User: How does this 71-residue minibinder sit on its target, a ferritin-like domain-containing protein from Paeniclostridium sordellii?

Target: MKLYEYIYLANMYIQISKVEMHHLDILGQVITLLGGNPQYRGSYSTNFKPWNRSFVYYGVNICERLYKDLESEYSAIASYKRHIEIIDDDYIRKILQRIILDEKVHIKHFKSAIKKYCN

Starting binder: MSLLEQYRSYLSAGDSDSAFFAFFQLLVQAVKEGNLELLKETVETARENGVKVDIDTDEYSSGEDLRRRFQ

A model of the two together, with the target as the first chain:
């Protein structure tokens, strides 16, 4: 890969990371609102750290990282959809639905990068 | 602490997540500022720590050349 391709991927990952940090901030507020109902608290904290494990194994192979991050986006969406089904609060459900839309945009970015640089 | 010093610290600590993002941020900074020395130091630091980087920094003749190519 040439420097131009590294810069494209760098900008993509930086932008996605900023959105994910915003999601973590929002979900921290959601956990606080659900703090009076402890059955939800644990599941949100584990679902909101998707980047830590993928970095440990794939820091030297961009394509393996792209595939792993794509898989993590699908897993996150599935988790948010399950939580939407069980949470009895319209405000929180709308927050999770909004986060799902952002994750779908990230999936499009990951798929495009894989098609362009990993074939 | 500079971003390059942070990158070195993350690599030394084995903090692969922070190192990955610092590396990309350093590349973006070098291009934006036309800082060829920063680009070379970043790539050299990555290679010294076992990171595969196939960037040919000798392709760029100066910081101004670097900036011009990435307008």
């Amino acid at each position: 890969m040439k420097l131009y391709e590294y810069i494209y991927l760098a900008n993509m990952y930086i932008q996605i990371s900023k959105v994910e940090m915003h999601h973590l901030d929002i979900l921290g507020q959601v956990i606080t609102l659900l703090g009076g109902n402890p059955q939800y608290r644990g599941s949100y904290s584990t679902n909101f750290k998707p980047w830590n494990r993928s970095f440990v194994y794939y820091g030297v192979n961009i394509c393996e990282r792209l595939y792993k991050d794509l898989e993590s986006e699908y897993s996150a969406i599935a988790s948010y959809k399950r939580h939407i089904e069980i949470i009895d609060d319209d405000y929180i459900r709308k927050i999770l639905q909004r986060i799902i839309l952002d994750e779908k945009v990230h999936i499009k970015h990951f798929k495009s990068a894989i098609k362009k640089y990993c074939n | 602490m500079s971003l390059l010093e942070q990158y070195r610290s993350y690599l030394s600590a084995g903090d692969s997540d922070s190192a990955f993002f610092a590396f990309f941020q350093l590349l973006v900074q070098a291009v934006k500022e036309g800082n060829l020395e920063l680009l070379k130091e970043t790539v050299e630091t990555a290679r010294e720590n076992g990171v595969k980087v196939d960037i040919d920094t000798d392709e760029y003749s100066s910081g101004e050349d670097l900036r011009r190519r990435f307008q």

Advisor: All structures and binding effects here are predicted, not measured. The binder's second helix lays F20, F21, F23, F24 and L27 along the target helix bearing Y6, A10 and Y13. Binder loop residues I55, Y60 and F70 gather around target L3.

User: Would F21->D with L66->H leave binding unaffected?

Advisor: No, predicted binding drops sharply. Binder F21 rests against target Y13 and S17, and L66 grazes target L3, but the mutant has no reliable placement. A charge beside the tyrosine ring may be costly, though either mutation could be responsible.

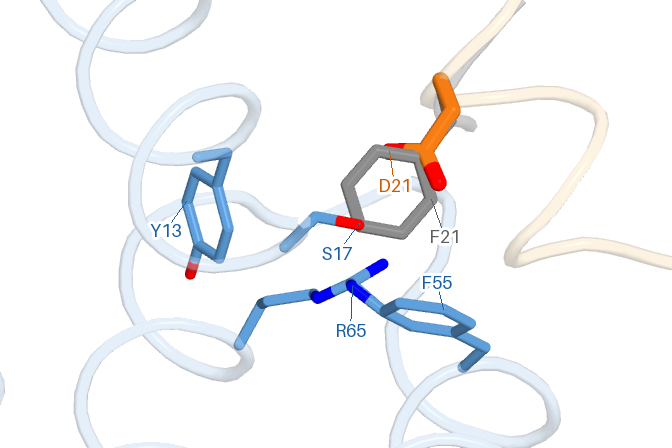
F21->D overlaid on the earlier pose, with the old side chain gray, the new one orange, and target residues including Y13 and S17 blue. Here and below, any dashes link polar atoms that lie close in one sampled model; the text counts only contacts that most of the models share.

User: Is F21->M alone expected to increase affinity?

Advisor: Yes, an increase is expected, making this the best design so far. Methionine keeps target Y13 and trades S17 for I14, perhaps because a flexible, nonpolar chain fits better. Binder R69 gains a backbone hydrogen bond to target Y4, while L27 loses target L3.

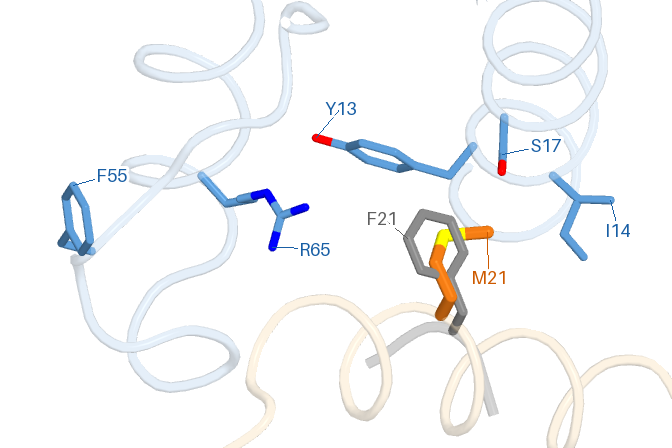
F21->M near target Y13, I14 and S17.

User: Give me a call on F20->H, V51->S and F70->V: keep, cut, or indifferent?

Advisor: Cut; predicted binding worsens. H20 retains target Y13 and R65 but loses I62, V70 loses target I7, and S51 only skims target Y58 and G59. The R69 hydrogen bond also goes. No single mutation can be blamed.

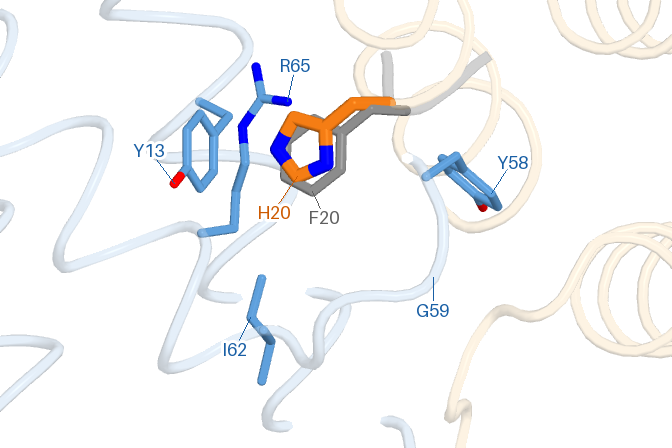
F20->H near target Y13, I62 and R65.

User: Following D17->E, L27->K and V53->T, how does the binder compare?

Advisor: It is predicted to bind far worse, with no dependable pose. Beforehand, D17 forms a salt bridge with target R65, L27 leans on target Y6, and V53 brushes it. Lysine may suit that aromatic neighbor poorly.

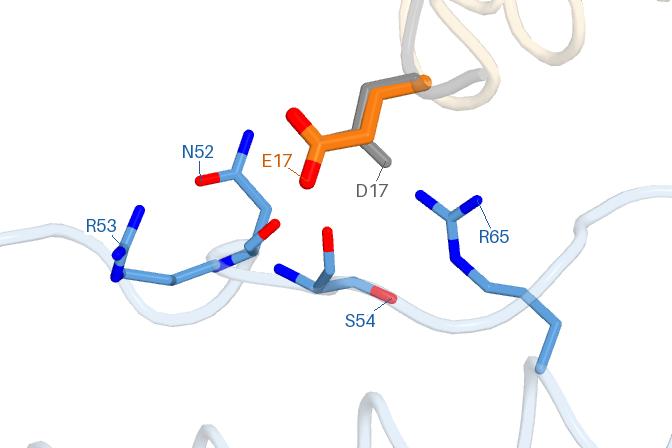
D17->E overlaid on the earlier pose, near target R53 and R65.

User: I'm considering ordering the F20->H, F24->M, F70->V mutant. Does it bind better or worse?

Advisor: Better, by prediction, and it becomes the best design so far. H20 and V70 again shed target I62 and I7. M24 touches target A10 and Y13 just as phenylalanine does, and binder K52 gains target N61. The reversal from the earlier H20/V70 mutant could reflect adding M24, retaining V51, or both.

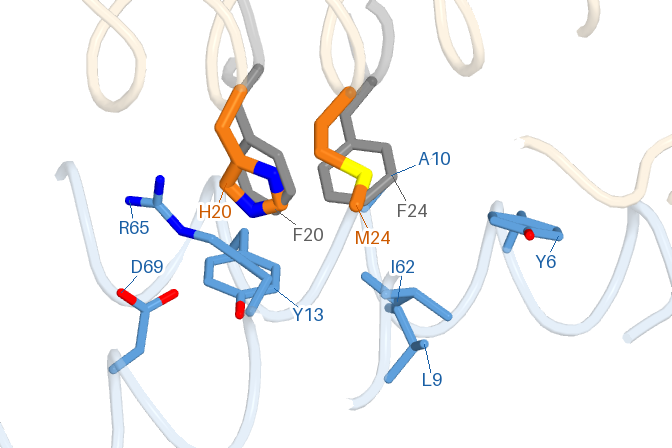
F20->H and F24->M near target A10, Y13 and R65.

User: Is it true that D17->W with M21->V would leave binding unchanged?

Advisor: No, predicted binding rises, so this is now the best design so far. Position 17 gives up salt bridges to target R65 and K68 to lie against Y13, I16 and S17. The smaller V21 touches only target S17, and binder S16 gains a hydrogen bond to target R65. Tryptophan's broad ring may repay the lost charge pairing, but neither mutation is isolated.

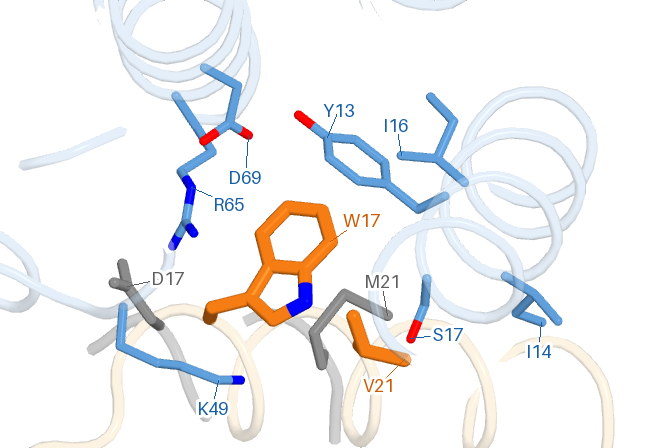
D17->W and M21->V near target Y13, I16 and S17.

User: Should L11->A with H20->Q increase affinity?

Advisor: No; a large decrease is expected, and the pose becomes uncertain. H20 normally meets target Y13 and R65, which may call for a ring. L11 has no lasting target contact but could support the binder's fold.

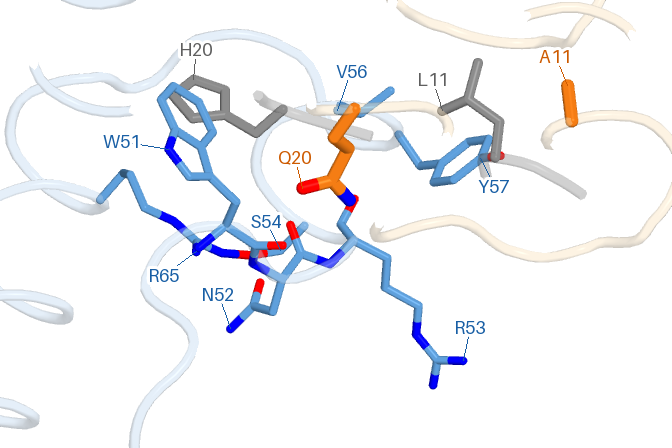
H20->Q and L11->A, with target R53, Y57 and R65.

User: Keep or cut V31->Y with D54->F?

Advisor: Cut; predicted binding worsens greatly, with no settled placement. V31 nestles against target L3 and I7, where tyrosine may be too bulky. Phenylalanine's side chain also cannot replace D54's hydrogen bond to the target M1 backbone.

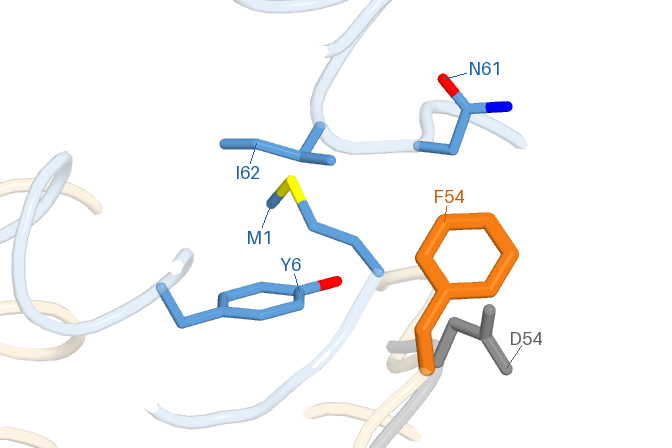
D54->F overlaid on the earlier pose, near target M1 and Y6.

User: After H20->F and Y60->F, how does it compare with the best design so far?

Advisor: It binds far worse in the prediction. F20 regains target I62 and F60 keeps target L3, but binder S16 loses its hydrogen bonds to target R65, and W17 loses target I16. The extra nonpolar contact may come at its neighbors' expense.

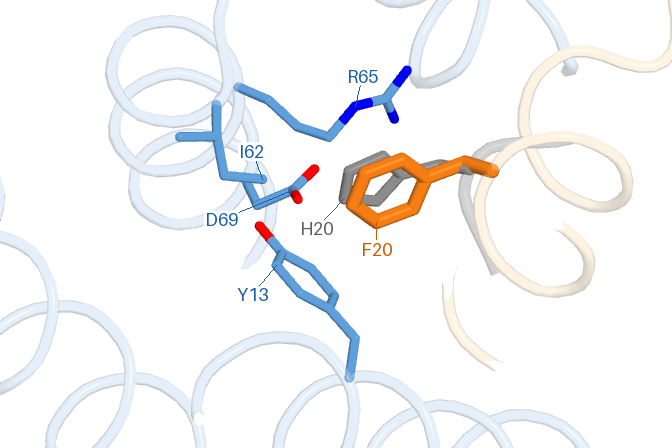
H20->F near target Y13, I62 and R65.

User: Would ordering F23->H, E59->I, Y60->R get me better or worse binding?

Advisor: Much worse predicted binding, with no trustworthy pose. F23 has no persistent target contact by now, E59 grazes target K2, and Y60 covers target L3. Arginine may be a poor partner for that leucine, especially near a lysine.

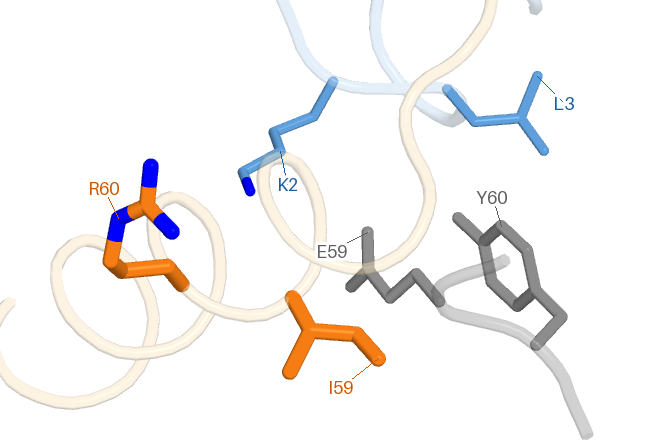
E59->I and Y60->R overlaid on the earlier pose, near target K2 and L3.

User: Would V21->T, L27->K and K52->Q leave binding unaffected?

Advisor: No, predicted binding falls steeply, and no clear pose emerges. The original residues touch target S17, Y6 and the G59 to N61 loop, respectively. Both mutants carrying K27 lose their pose, which casts suspicion on it without isolating it.

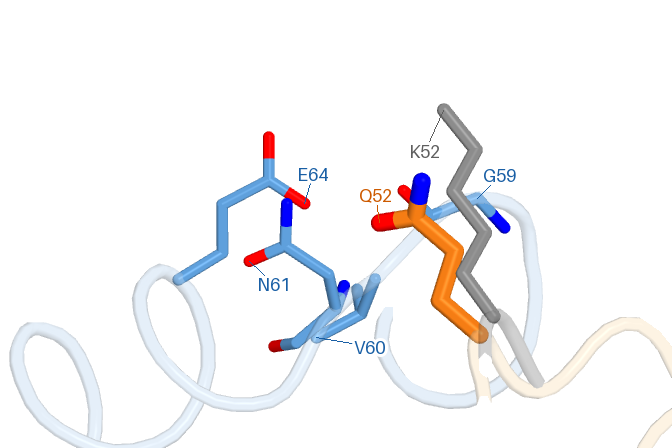
K52->Q overlaid on the earlier pose, near target G59, V60 and N61.

User: Are S16->I, A19->E and G50->P expected to raise affinity?

Advisor: No; a large decrease is expected, with the placement unresolved. Isoleucine lacks the hydroxyl that S16 offers target R65, and proline could disrupt G50's backbone hydrogen bond with target G59. A19 has no regular target contact.

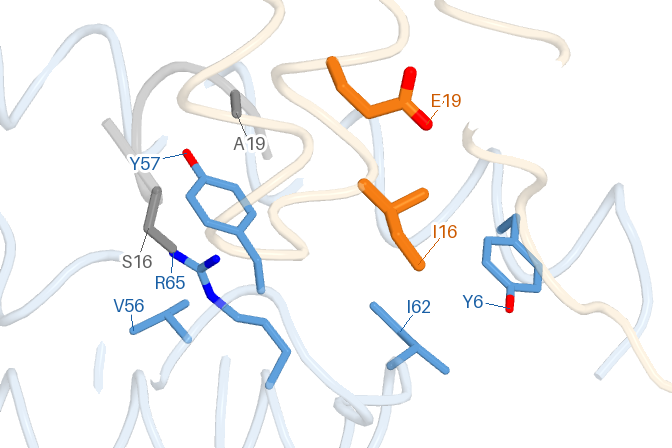
S16->I and A19->E overlaid on the earlier pose, near target Y57 and R65.

User: What's your call on H20->K?

Advisor: Cut; this mutation alone makes predicted binding far worse and the pose unreliable. Histidine sits against target Y13 and R65. Lysine removes the ring and brings a positive charge toward the arginine, plausibly causing repulsion.

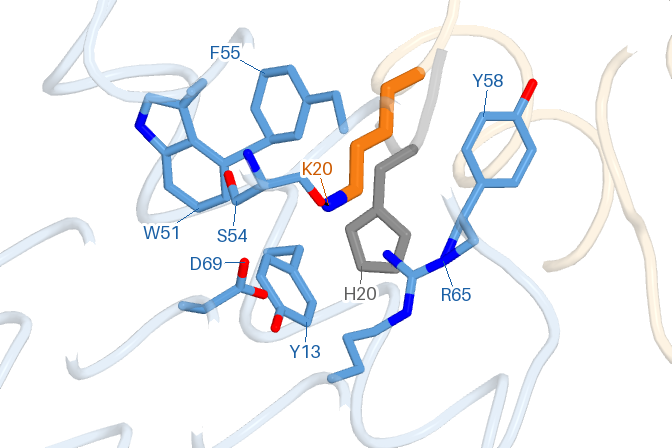
H20->K with target Y13, R65 and D69.

User: Following Y7->W, L27->I and V51->F, how does binding compare?

Advisor: It is predicted to be far worse, and the binder shifts. I27 keeps target Y6. From positions with no stable contact before, F51 reaches target V56 and Y58, and W7 brushes Y58. However, binder S16 loses its bonds to target R65, and W17 leaves target Y13. The new contacts apparently cannot compensate.

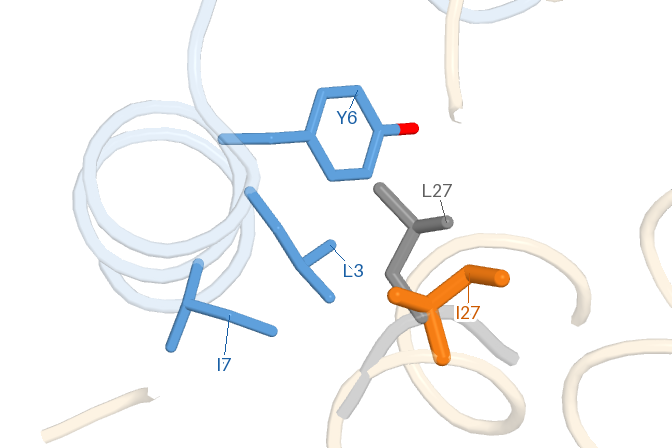
L27->I near target L3, Y6 and I7.

User: If I order A13->E, G14->E, V70->M, is binding better or worse?

Advisor: Neither; predicted binding is about the same, so the best design so far stays. Neither glutamate engages the target consistently, and only G14's faint touch on target R53 goes. M70 meets target L3 and Y4 as valine does.

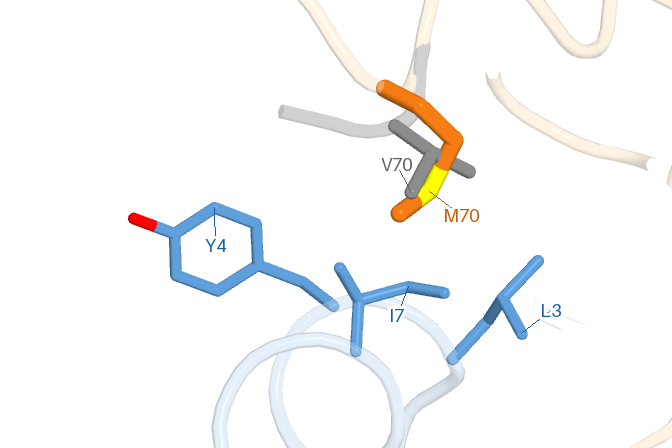
V70->M near target L3, Y4 and I7.

User: Is it true that W17->D with H20->F makes no difference?

Advisor: No, predicted binding drops heavily, and the pose moves. D17 recovers its salt bridge to target R65 and F20 recovers target I62, but tryptophan's contacts vanish and binder M24 loses target Y13. As in the previous H20->F mutant, binder S16 loses its bonds to R65, suggesting that histidine helps preserve them.

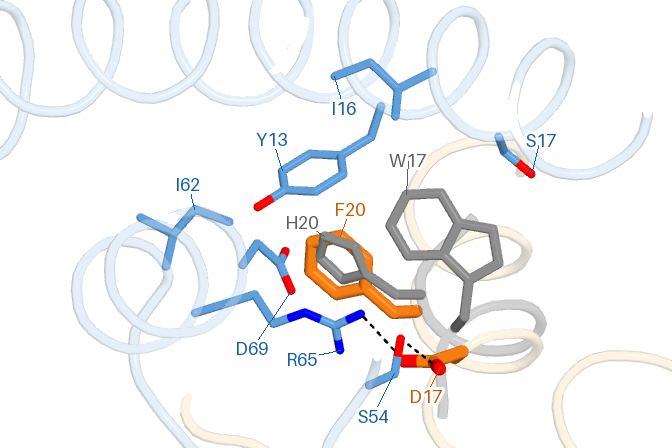
W17->D and H20->F near target Y13, I62 and R65.

User: Is V21->M with D54->N expected to increase affinity?

Advisor: No; a decrease is expected. M21 adds target Y13 and I14, but binder W17 loses target I16 and S17, and binder S16 loses its backbone bond to target R65. N54 swaps the hydrogen bond to target M1 for a backbone one with Y6. Methionine helps earlier, so it may now crowd the tryptophan, or D54->N may be responsible.

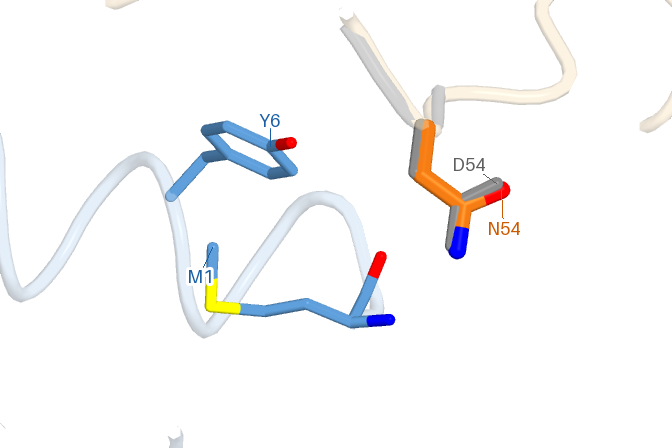
D54->N near target M1 and Y6.

User: Which design is best overall, and what does this target want?

Advisor: The best carries D17->W, F20->H, F21->V, F24->M and F70->V. It is predicted to bind far better than the start, with a confidently modelled interface.

Final binder: MSLLEQYRSYLSAGDSWSAHVAFMQLLVQAVKEGNLELLKETVETARENGVKVDIDTDEYSSGEDLRRRVQ

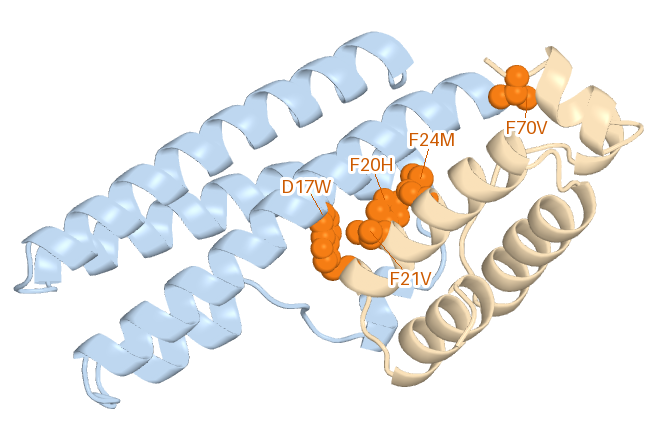
The final complex, with the target pale blue, the binder pale orange, and side chains that differ from the start as orange spheres.

The predictions favor a binder whose second helix surrounds target Y13, with a broad aromatic at 17, histidine at 20 and methionine at 24, plus a small nonpolar residue at 21 beside the tryptophan. They also favor serine at 16, hydrogen bonding to target R65.

Around target L3, Y4, Y6 and I7, the favored binder offers nonpolar contacts from L27, V31, L39, I55, Y60 and valine or methionine at 70. Binder G50 and K52 hold the target loop at G59, and D54 bonds to target M1.

The predictions argue against lysine at 20 and, less certainly because those mutations come in groups, against glutamine or phenylalanine there, charges at 21, 27 or 60, and bulky rings at 31, 51 or 54. Added contacts tend not to pay when those of binder S16 and W17 are lost.